Scientist: The target is a DUF333 domain-containing protein from Halobacteriovorax: MFKMIILSTFTIFFTFDLFAKDFQIMKIYEKDKFKEVKIYKEGSGKNTVFMNDTCKKSKDCLKRRVKQKKARGLAGHPGSKACKAIGNSEYKILKMENGNQIGFCRFSDGSMISAWSLLRD

The starting nanobody, numbered sequentially along its chain, is: QVQLAETGGGLVQPGGARTLSCAASESSIIFLTMGWYRQAPGKPRELVAEIDRDGNTNYGDSLKGRFTISRDNAANTVNLQMNNLAPEDTALYYCNALAVVNGLGIIYWGQGTQVTVSS

Predicted complex (target, then binder):
Amino acid sequence: MFKMIILSTFTIFFTFDLFAKDFQIMKIYEKDKFKEVKIYKEGSGKNTVFMNDTCKKSKDCLKRRVKQKKARGLAGHPGSKACKAIGNSEYKILKMENGNQIGFCRFSDGSMISAWSLLRD
Amino acid sequence: QVQLAETGGGLVQPGGARTLSCAASESSIIFLTMGWYRQAPGKPRELVAEIDRDGNTNYGDSLKGRFTISRDNAANTVNLQMNNLAPEDTALYYCNALAVVNGLGIIYWGQGTQVTVSS
């Protein structure tokens, strides 16, 4: 009984921490409806990356980069231009629960990465 | 919380002109790009115009020549001068801005201001 209570409490606390820290739900508007997308965050500061499950599981997704000069040009969102320049992708805007909107690049394999992060060093 | 506030919407006669203005609630944020989008009933939201901090502009394909965008970087304001308005310009016009905060590009939207061109 004494050991079971300790294990039960520790398990509940441990499980709650894992779920609360791993991801957030964002919303994407498609086909006249908002859909929920599970989004993971990695890194900090200017190296922050947001990504979906498919991207997180991919060996290639987090390595994707676009040179700054290929995203430059006439005025526009640098993330959107980076997404267009890398190809086989579409630029999508996702909404965070706090109302902030983040541009993502969605590739043909279904992987999604925050579009600004394509310009990381 | 950053808020974008649009002003200048309303009813206008065909051939008329109107200036839309948008001000950000926070002057300390550095916006890379500010601009305008519009959405007519039953249509997708489309780019009207955008401008970066250096004054480089990008206009929607069908709108170039009639509309002029400008910004005041110190005031965090963006203006859209619309000339020779026609009924097809009737839409809800949204202010838009991009800021990079801790390496993350955050997109802000206003609530929109209605422009209605009478036929």
């Amino acid at each position: 009984m004494f050991k079971m209570i300790i294990l039960s409490t520790f398990t509940i606390f441990f499980t709650f921490d894992l779920f609360a820290k791993d991801f957030q739900i964002m919303k994407i508007y498609e086909k006249d409806k908002f859909k929920e997308v599970k989004i993971y965050k990695e890194g900090s500061g200017k190296n922050t990356v947001f990504m979906n499950d498919t991207c997180k599981k991919s060996k290639d997704c987090l390595k994707r980069r676009v040179k700054q000069k290929k995203a430059r040009g006439l005025a526009g969102h640098p993330g959107s231009k980076a997404c267009k320049a890398i190809g086989n992708s579409e630029y999508k805007i996702l909404k965070m629960e706090n109302g902030n909107q983040i541009g993502f690049c969605r590739f043909s394999d279904g992987s999604m990465i925050s579009a600004w992060s394509l310009l990381r060093d | 919380q950053v808020q974008l506030a649009e002003t200048g919407g309303g009813l206008v006669q065909p051939g008329g002109a109107r200036t839309l203005s948008c001000a950000a609630s926070e002057s300390s944020i550095i916006f890379l790009t500010m601009g305008w989008y519009r959405q007519a009933p039953g249509k997708p939201r489309e780019l009207v115009a955008e401008i970066d901090r250096d004054g480089n502009t990008n206009y929607g394909d069908s709108l170039k020549g009639r509309f002029t965008i400008s910004r005041d970087n110190a005031a965090n304001t963006v203006n859209l001068q619309m000339n020779n308005l026609a009924p097809e310009d009737t839409a809800l016009y949204y202010c838009n801005a991009l800021a990079v905060v801790n390496g993350l590009g955050i997109i802000y939207w206003g609530q929109g201001t209605q422009v209605t061109v009478s036929s």

Colleague: All structures and effects on binding here are computed, judged from a predicted interface rather than measured.

Scientist: What happens with V100I and G105F, both in the binder's CDR3?

Colleague: Predicted affinity is lower. In the starting design, Val100 rests against the target's Trp116, and Gly105 just grazes target residues Gln101, Ile102, Gly103 and Trp116. The variant cannot be placed reliably, so there are no new contacts to explain the loss. The starting design remains the parent, the best so far.

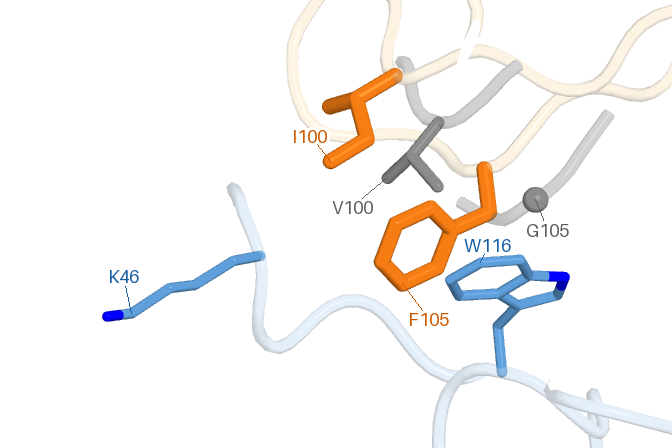
The G105F and V100I swaps with target Lys46 and Trp116, showing old side chains in gray, new ones in orange and target residues in blue. Here and below, any dashes link polar atoms that lie close in one sampled model; the text follows the consensus of the predictions, so the two can differ.

Scientist: And D52N, in CDR2?

Colleague: That swap is computed to be favorable and is carried forward. Asp52 only brushes the target's Ala75, whereas Asn52 packs against it and hydrogen-bonds to the backbone of target Gly73. The binder's Asn56 also bonds to that backbone, and its Glu50 reaches Ala75. An amide can donate a hydrogen bond where a carboxylate cannot, which probably suits this loop.

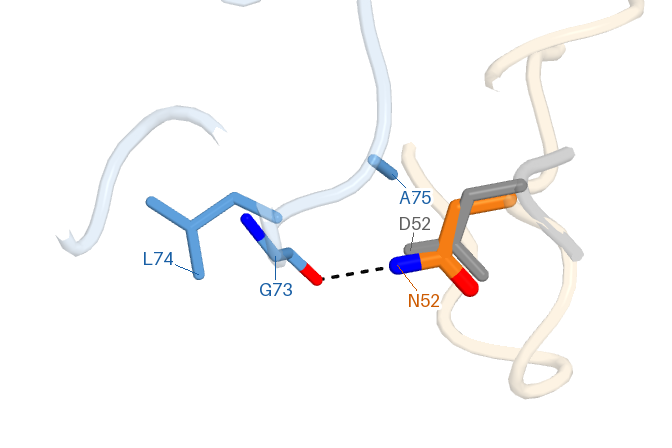
The D52N swap with target Gly73, Leu74 and Ala75.

Scientist: How do V100M and L104I fare in CDR3?

Colleague: Predicted affinity is much higher, making this the new parent. Met100 keeps valine's contact with target Trp116, while Ile104 keeps target Phe50 but gives up Ile102. The binder's Glu50 also gains a salt bridge to target Lys81. Flexible methionine may fit the indole ring better, but neither swap can be credited alone.

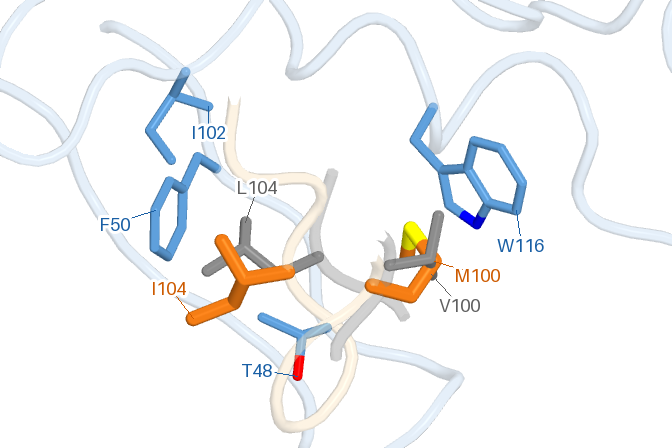
The L104I and V100M swaps with target Thr48, Phe50, Ile102 and Trp116.

Scientist: What about E50Y in CDR2 with G103T in CDR3?

Colleague: The pair is computed to be strongly unfavorable, so the parent stays. Its Glu50 lies against target Ala75 and Gly76 and pairs with Lys81, while its Gly103 skims target Gly45, Lys46 and Thr48. Added bulk could crowd either site, but the variant has no dependable pose to show it.

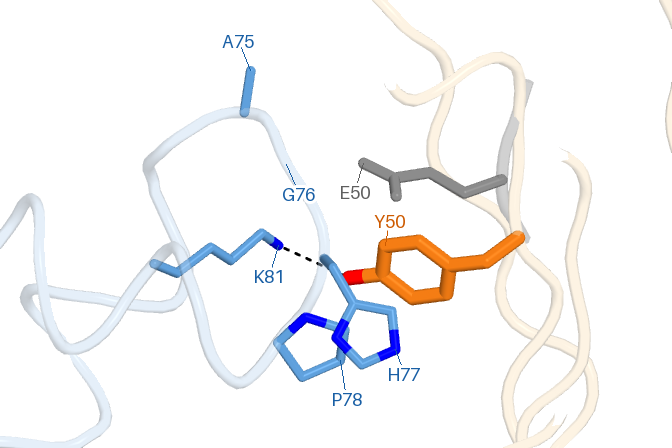
The E50Y swap with target Ala75, Gly76, His77, Pro78 and Lys81.

Scientist: Suppose CDR2 takes E50Q and N52D.

Colleague: Predicted affinity is far lower, and neither is kept. Gln50 still meets target Gly76 but loses Ala75 and the Lys81 salt bridge. Asn52 lightly touches target Gly73, Leu74 and Ala75 in this parent, and Asp52 grazes only Ala75. Undoing the earlier D52N gain plausibly contributes.

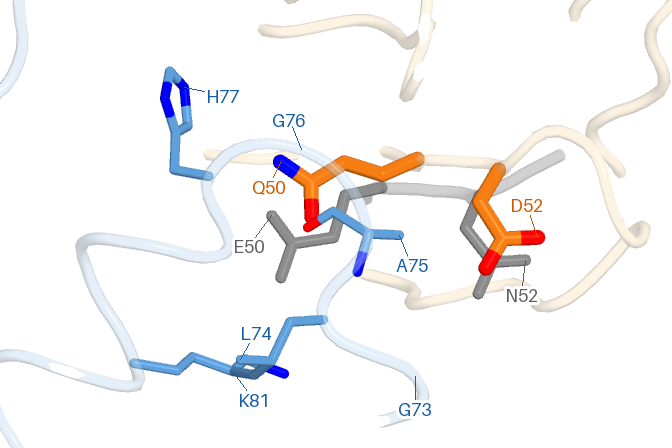
The E50Q and N52D swaps with target Gly73 through His77 and Lys81.

Scientist: What do L32I and T33V do in CDR1?

Colleague: Predicted affinity is about the same, so the parent is retained. Leu32 has no consistent partner, while Ile32 reaches target Pro78 and Trp116. Val33 preserves threonine's packing against target Gly76 and His77 but, lacking a hydroxyl, loses the bond to the Gly76 backbone. Elsewhere, binder Asn58 meets target Ala75, and binder Glu50 loses its salt bridge. The gains and losses may cancel.

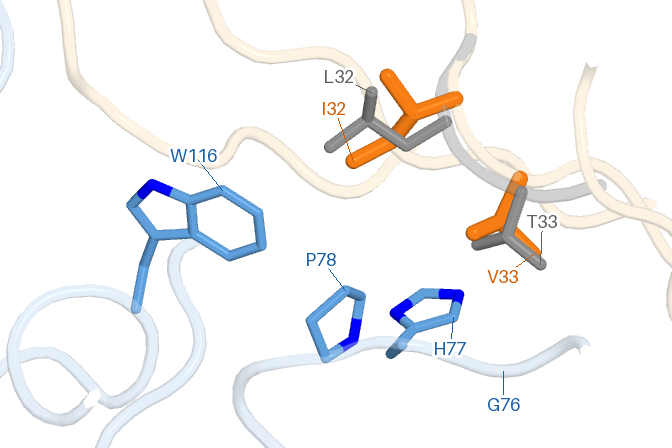
The T33V and L32I swaps with target Gly76, His77, Pro78 and Trp116.

Scientist: And L32T in CDR1 together with L98Y in CDR3?

Colleague: This variant is computed to be favorable and becomes the parent. Leu98 contacts target His77, but Tyr98 spans both His77 and Pro78, which Thr32 also brushes. Binder Ile107 adds target Ile102. A broad aromatic ring may cover this patch better, though the swaps come together. The gain comes despite binder Glu50 losing its salt bridge, suggesting that pairing is dispensable.

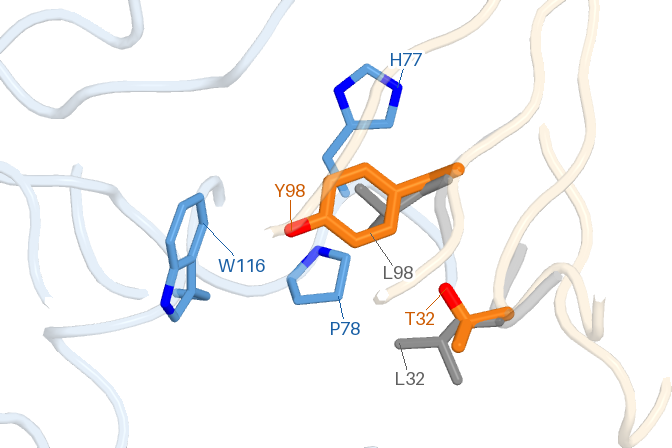
The L98Y and L32T swaps with target His77, Pro78 and Trp116.

Scientist: What comes of combining E50R and Y98D?

Colleague: Much lower predicted affinity, and the parent stands. Arg50 holds target Gly76 but not Ala75, and Asp98 holds target His77 but not Pro78. The binder's Asn96 also loses its hydrogen bond to His77. Both swaps alter charge against the same target loop, so either could be responsible.

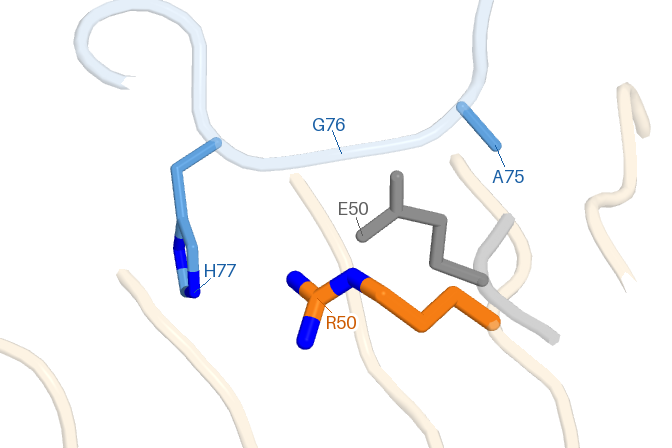
The E50R swap with target Ala75, Gly76 and His77.

Scientist: How about Y98L with M100V?

Colleague: Restoring those starting residues is computed to be very unfavorable, so Tyr98 and Met100 stay. Leu98 retains target His77 without Pro78, and Val100 still meets target Trp116. Binder Ile104 picks up target Thr48, while binder Ile107 loses target Ile102. The smaller side chains probably fill the interface less well.

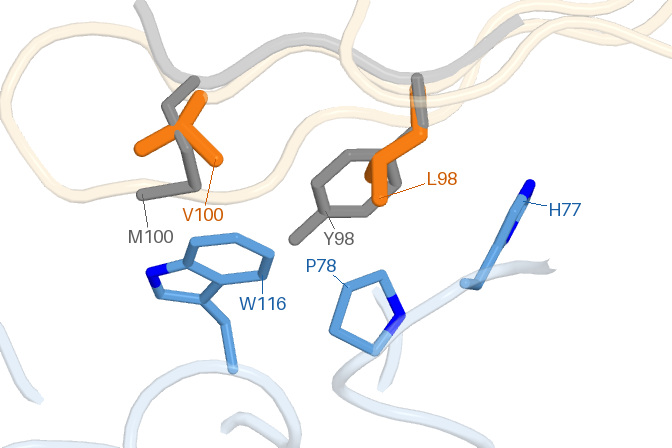
The Y98L and M100V swaps with target His77, Pro78 and Trp116.

Scientist: What does E50R do by itself?

Colleague: Predicted affinity is far lower, so Glu50 remains. Arg50 keeps the packing against target Ala75 and Gly76 and even adds a hydrogen bond to the Ala75 backbone, although binder Ile107 loses target Ile102. Those contacts hardly explain so large a drop. A long, positive side chain may be poorly suited to the neighborhood of target Lys81.

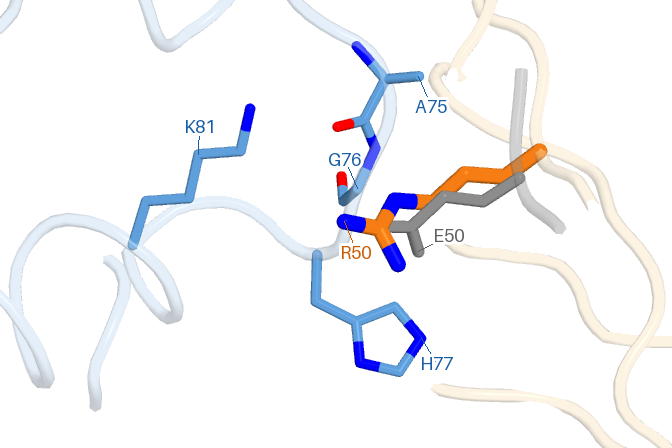
The E50R swap with target Ala75, Gly76, His77 and Lys81.

Scientist: And T32D in CDR1 with I51R in CDR2?

Colleague: Together they are computed to be roughly neutral and are not adopted. Asp32 settles against target Pro78, which Thr32 only grazes. Ile51 has a glancing contact with target Ala75, and Arg51 has no lasting one. Both positions seem peripheral enough to accept a charge.

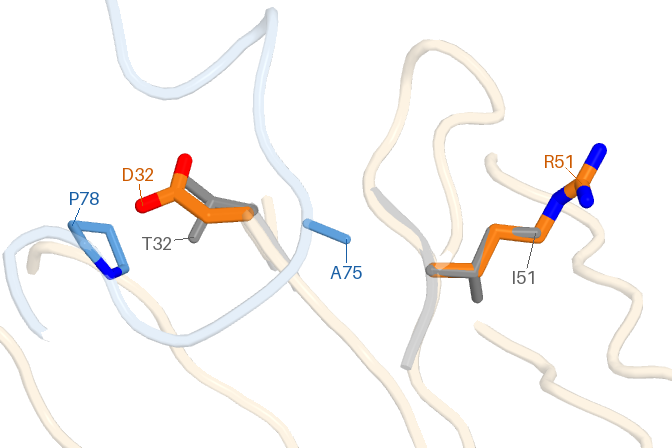
The T32D and I51R swaps with target Ala75 and Pro78.

Scientist: What if CDR3 carries Y98T and I106R?

Colleague: Predicted affinity is sharply lower, leaving the parent in place. There, Tyr98 covers target His77 and Pro78, and Ile106 leans on target Asn100. The variant's placement is too uncertain to assign contacts, so the lost ring and the added charge are both only possible causes.

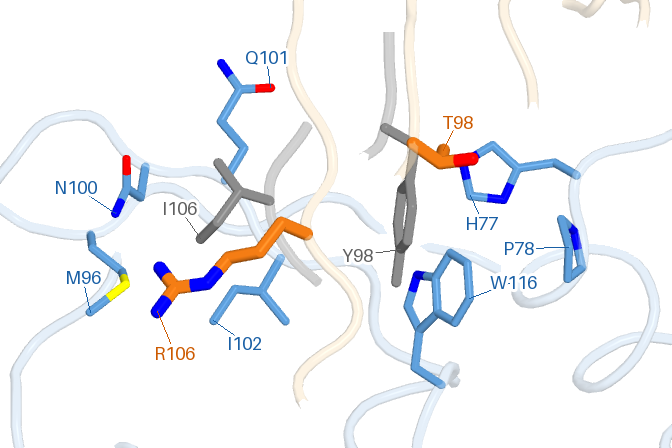
The Y98T and I106R swaps with target residues including His77, Pro78, Asn100 and Ile102.

Scientist: How does Y98L fare alongside I104L?

Colleague: That combination is computed to be strongly unfavorable and is dropped. Leu104 contacts target Phe50 just as Ile104 does, while Leu98 keeps target His77 and loses Pro78. The visible loss is at binder position 98, but altered branching at 104 could matter too.

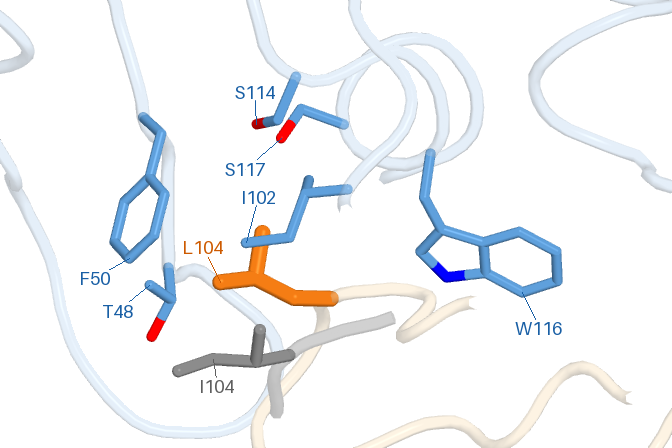
The I104L swap with target residues including Thr48, Phe50, Ile102 and Trp116.

Scientist: And Y98L with M100L?

Colleague: Predicted affinity is much lower, so the parent is unchanged. Leu100 takes over methionine's contact with target Trp116, and Leu98 again meets target His77 without Pro78. Target Ile102 trades binder Ile107 for Ile104 and Ile106, and Ile104 also reaches target Thr48. The repeated losses point toward Tyr98 mattering, although Y98L always has a companion swap.

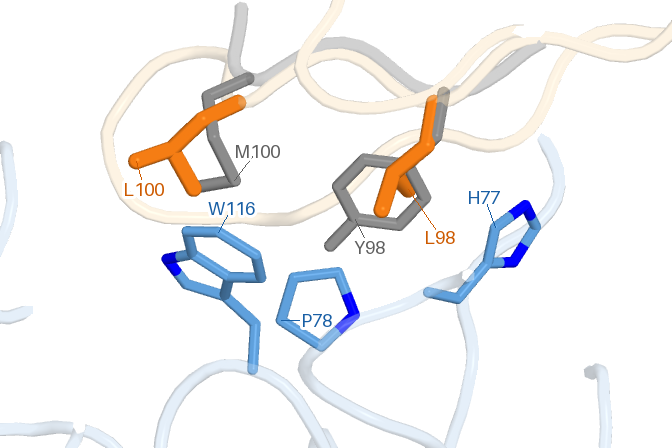
The Y98L and M100L swaps with target His77, Pro78 and Trp116.

Scientist: What about T32I alone?

Colleague: Predicted affinity is essentially unchanged, and Thr32 stays. Isoleucine turns a faint touch on target Pro78 into real packing, yet extra nonpolar contact from this CDR1 position apparently adds little.

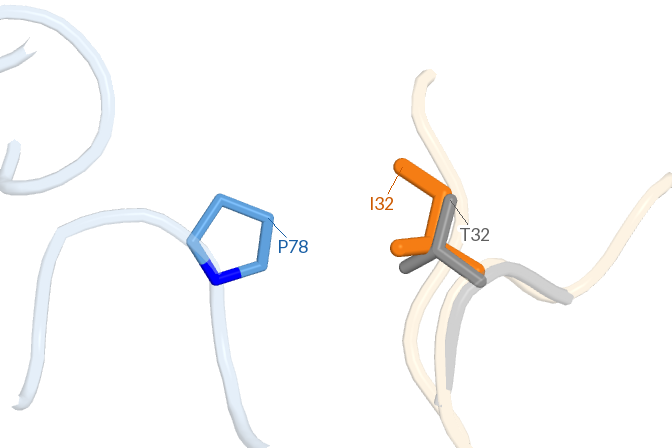
The T32I swap with target Pro78.

Scientist: What follows from N52H in CDR2 and I107V in CDR3?

Colleague: They are computed to be highly unfavorable and are not kept. The parent's Asn52 hydrogen-bonds to the backbone of target Leu74, whereas His52 finds no stable partner. Val107 retains target His77, Ile93 and Gln101, including the backbone bond to Gln101, but loses Ile102. Binder Ile104 gains target Trp116, but binder Thr33, Glu50 and Trp109 respectively lose packing with target Gly76, packing with Ala75 and a hydrogen bond to Gln101. Either swap might cause this wider loosening.

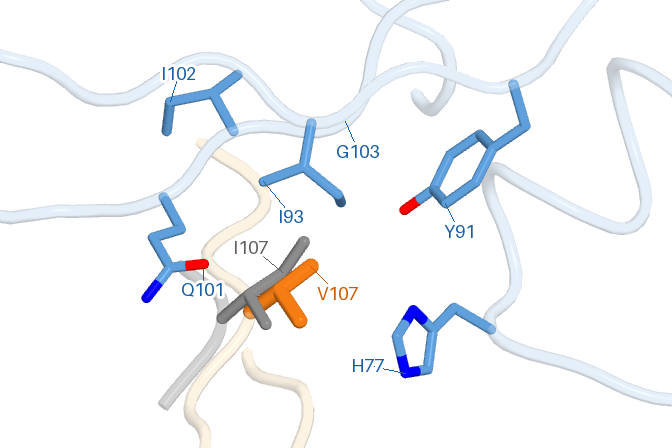
The I107V swap with target His77, Tyr91, Ile93, Gln101, Ile102 and Gly103.

Scientist: Which design is best overall?

Colleague: The one carrying L32T, D52N, L98Y, M100 in place of Val100, and L104I, with predicted affinity far higher than at the start: QVQLAETGGGLVQPGGARTLSCAASESSIIFTTMGWYRQAPGKPRELVAEINRDGNTNYGDSLKGRFTISRDNAANTVNLQMNNLAPEDTALYYCNAYAMVNGIGIIYWGQGTQVTVSS

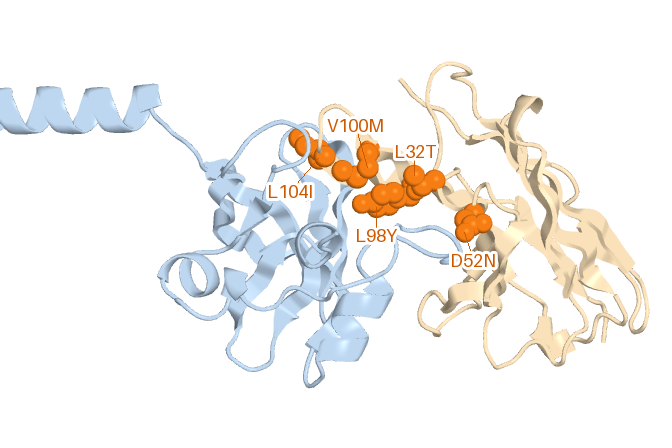
The whole final complex, with the target in pale blue, the binder in pale orange and side chains that differ from the start as orange spheres.

Scientist: So what does this target want from a binder?

Colleague: The predictions favor polar partners for the target loop from Gly73 to Pro78. Binder Thr33 and Asn52 bond to its backbone, Asn96 bonds to its His77, and binder Glu50 and Asn56 lie against it. Asparagine over aspartate at 52 is the only gain traced to a single swap. Glutamate is preferred at 50 even without a salt bridge.

In CDR3, they favor aromatic and hydrophobic side chains: Tyr98 over target His77 and Pro78, Met100 on target Trp116, Ile104 on target Phe50 and Ile106 on target Asn100. Binder Ile107 nestles among target His77, Ile93, Gln101 and Ile102, and both its backbone and the framework's Trp109 hydrogen-bond to Gln101. These preferences rest on contacts and paired swaps, so individual contributions are uncertain.

Binder position 32 appears tolerant. The predictions argue most directly against arginine at 50. With the same caution about pairs, they also disfavor replacing Asn52, exchanging Tyr98 for something smaller, or enlarging the binder's Gly103 or Gly105.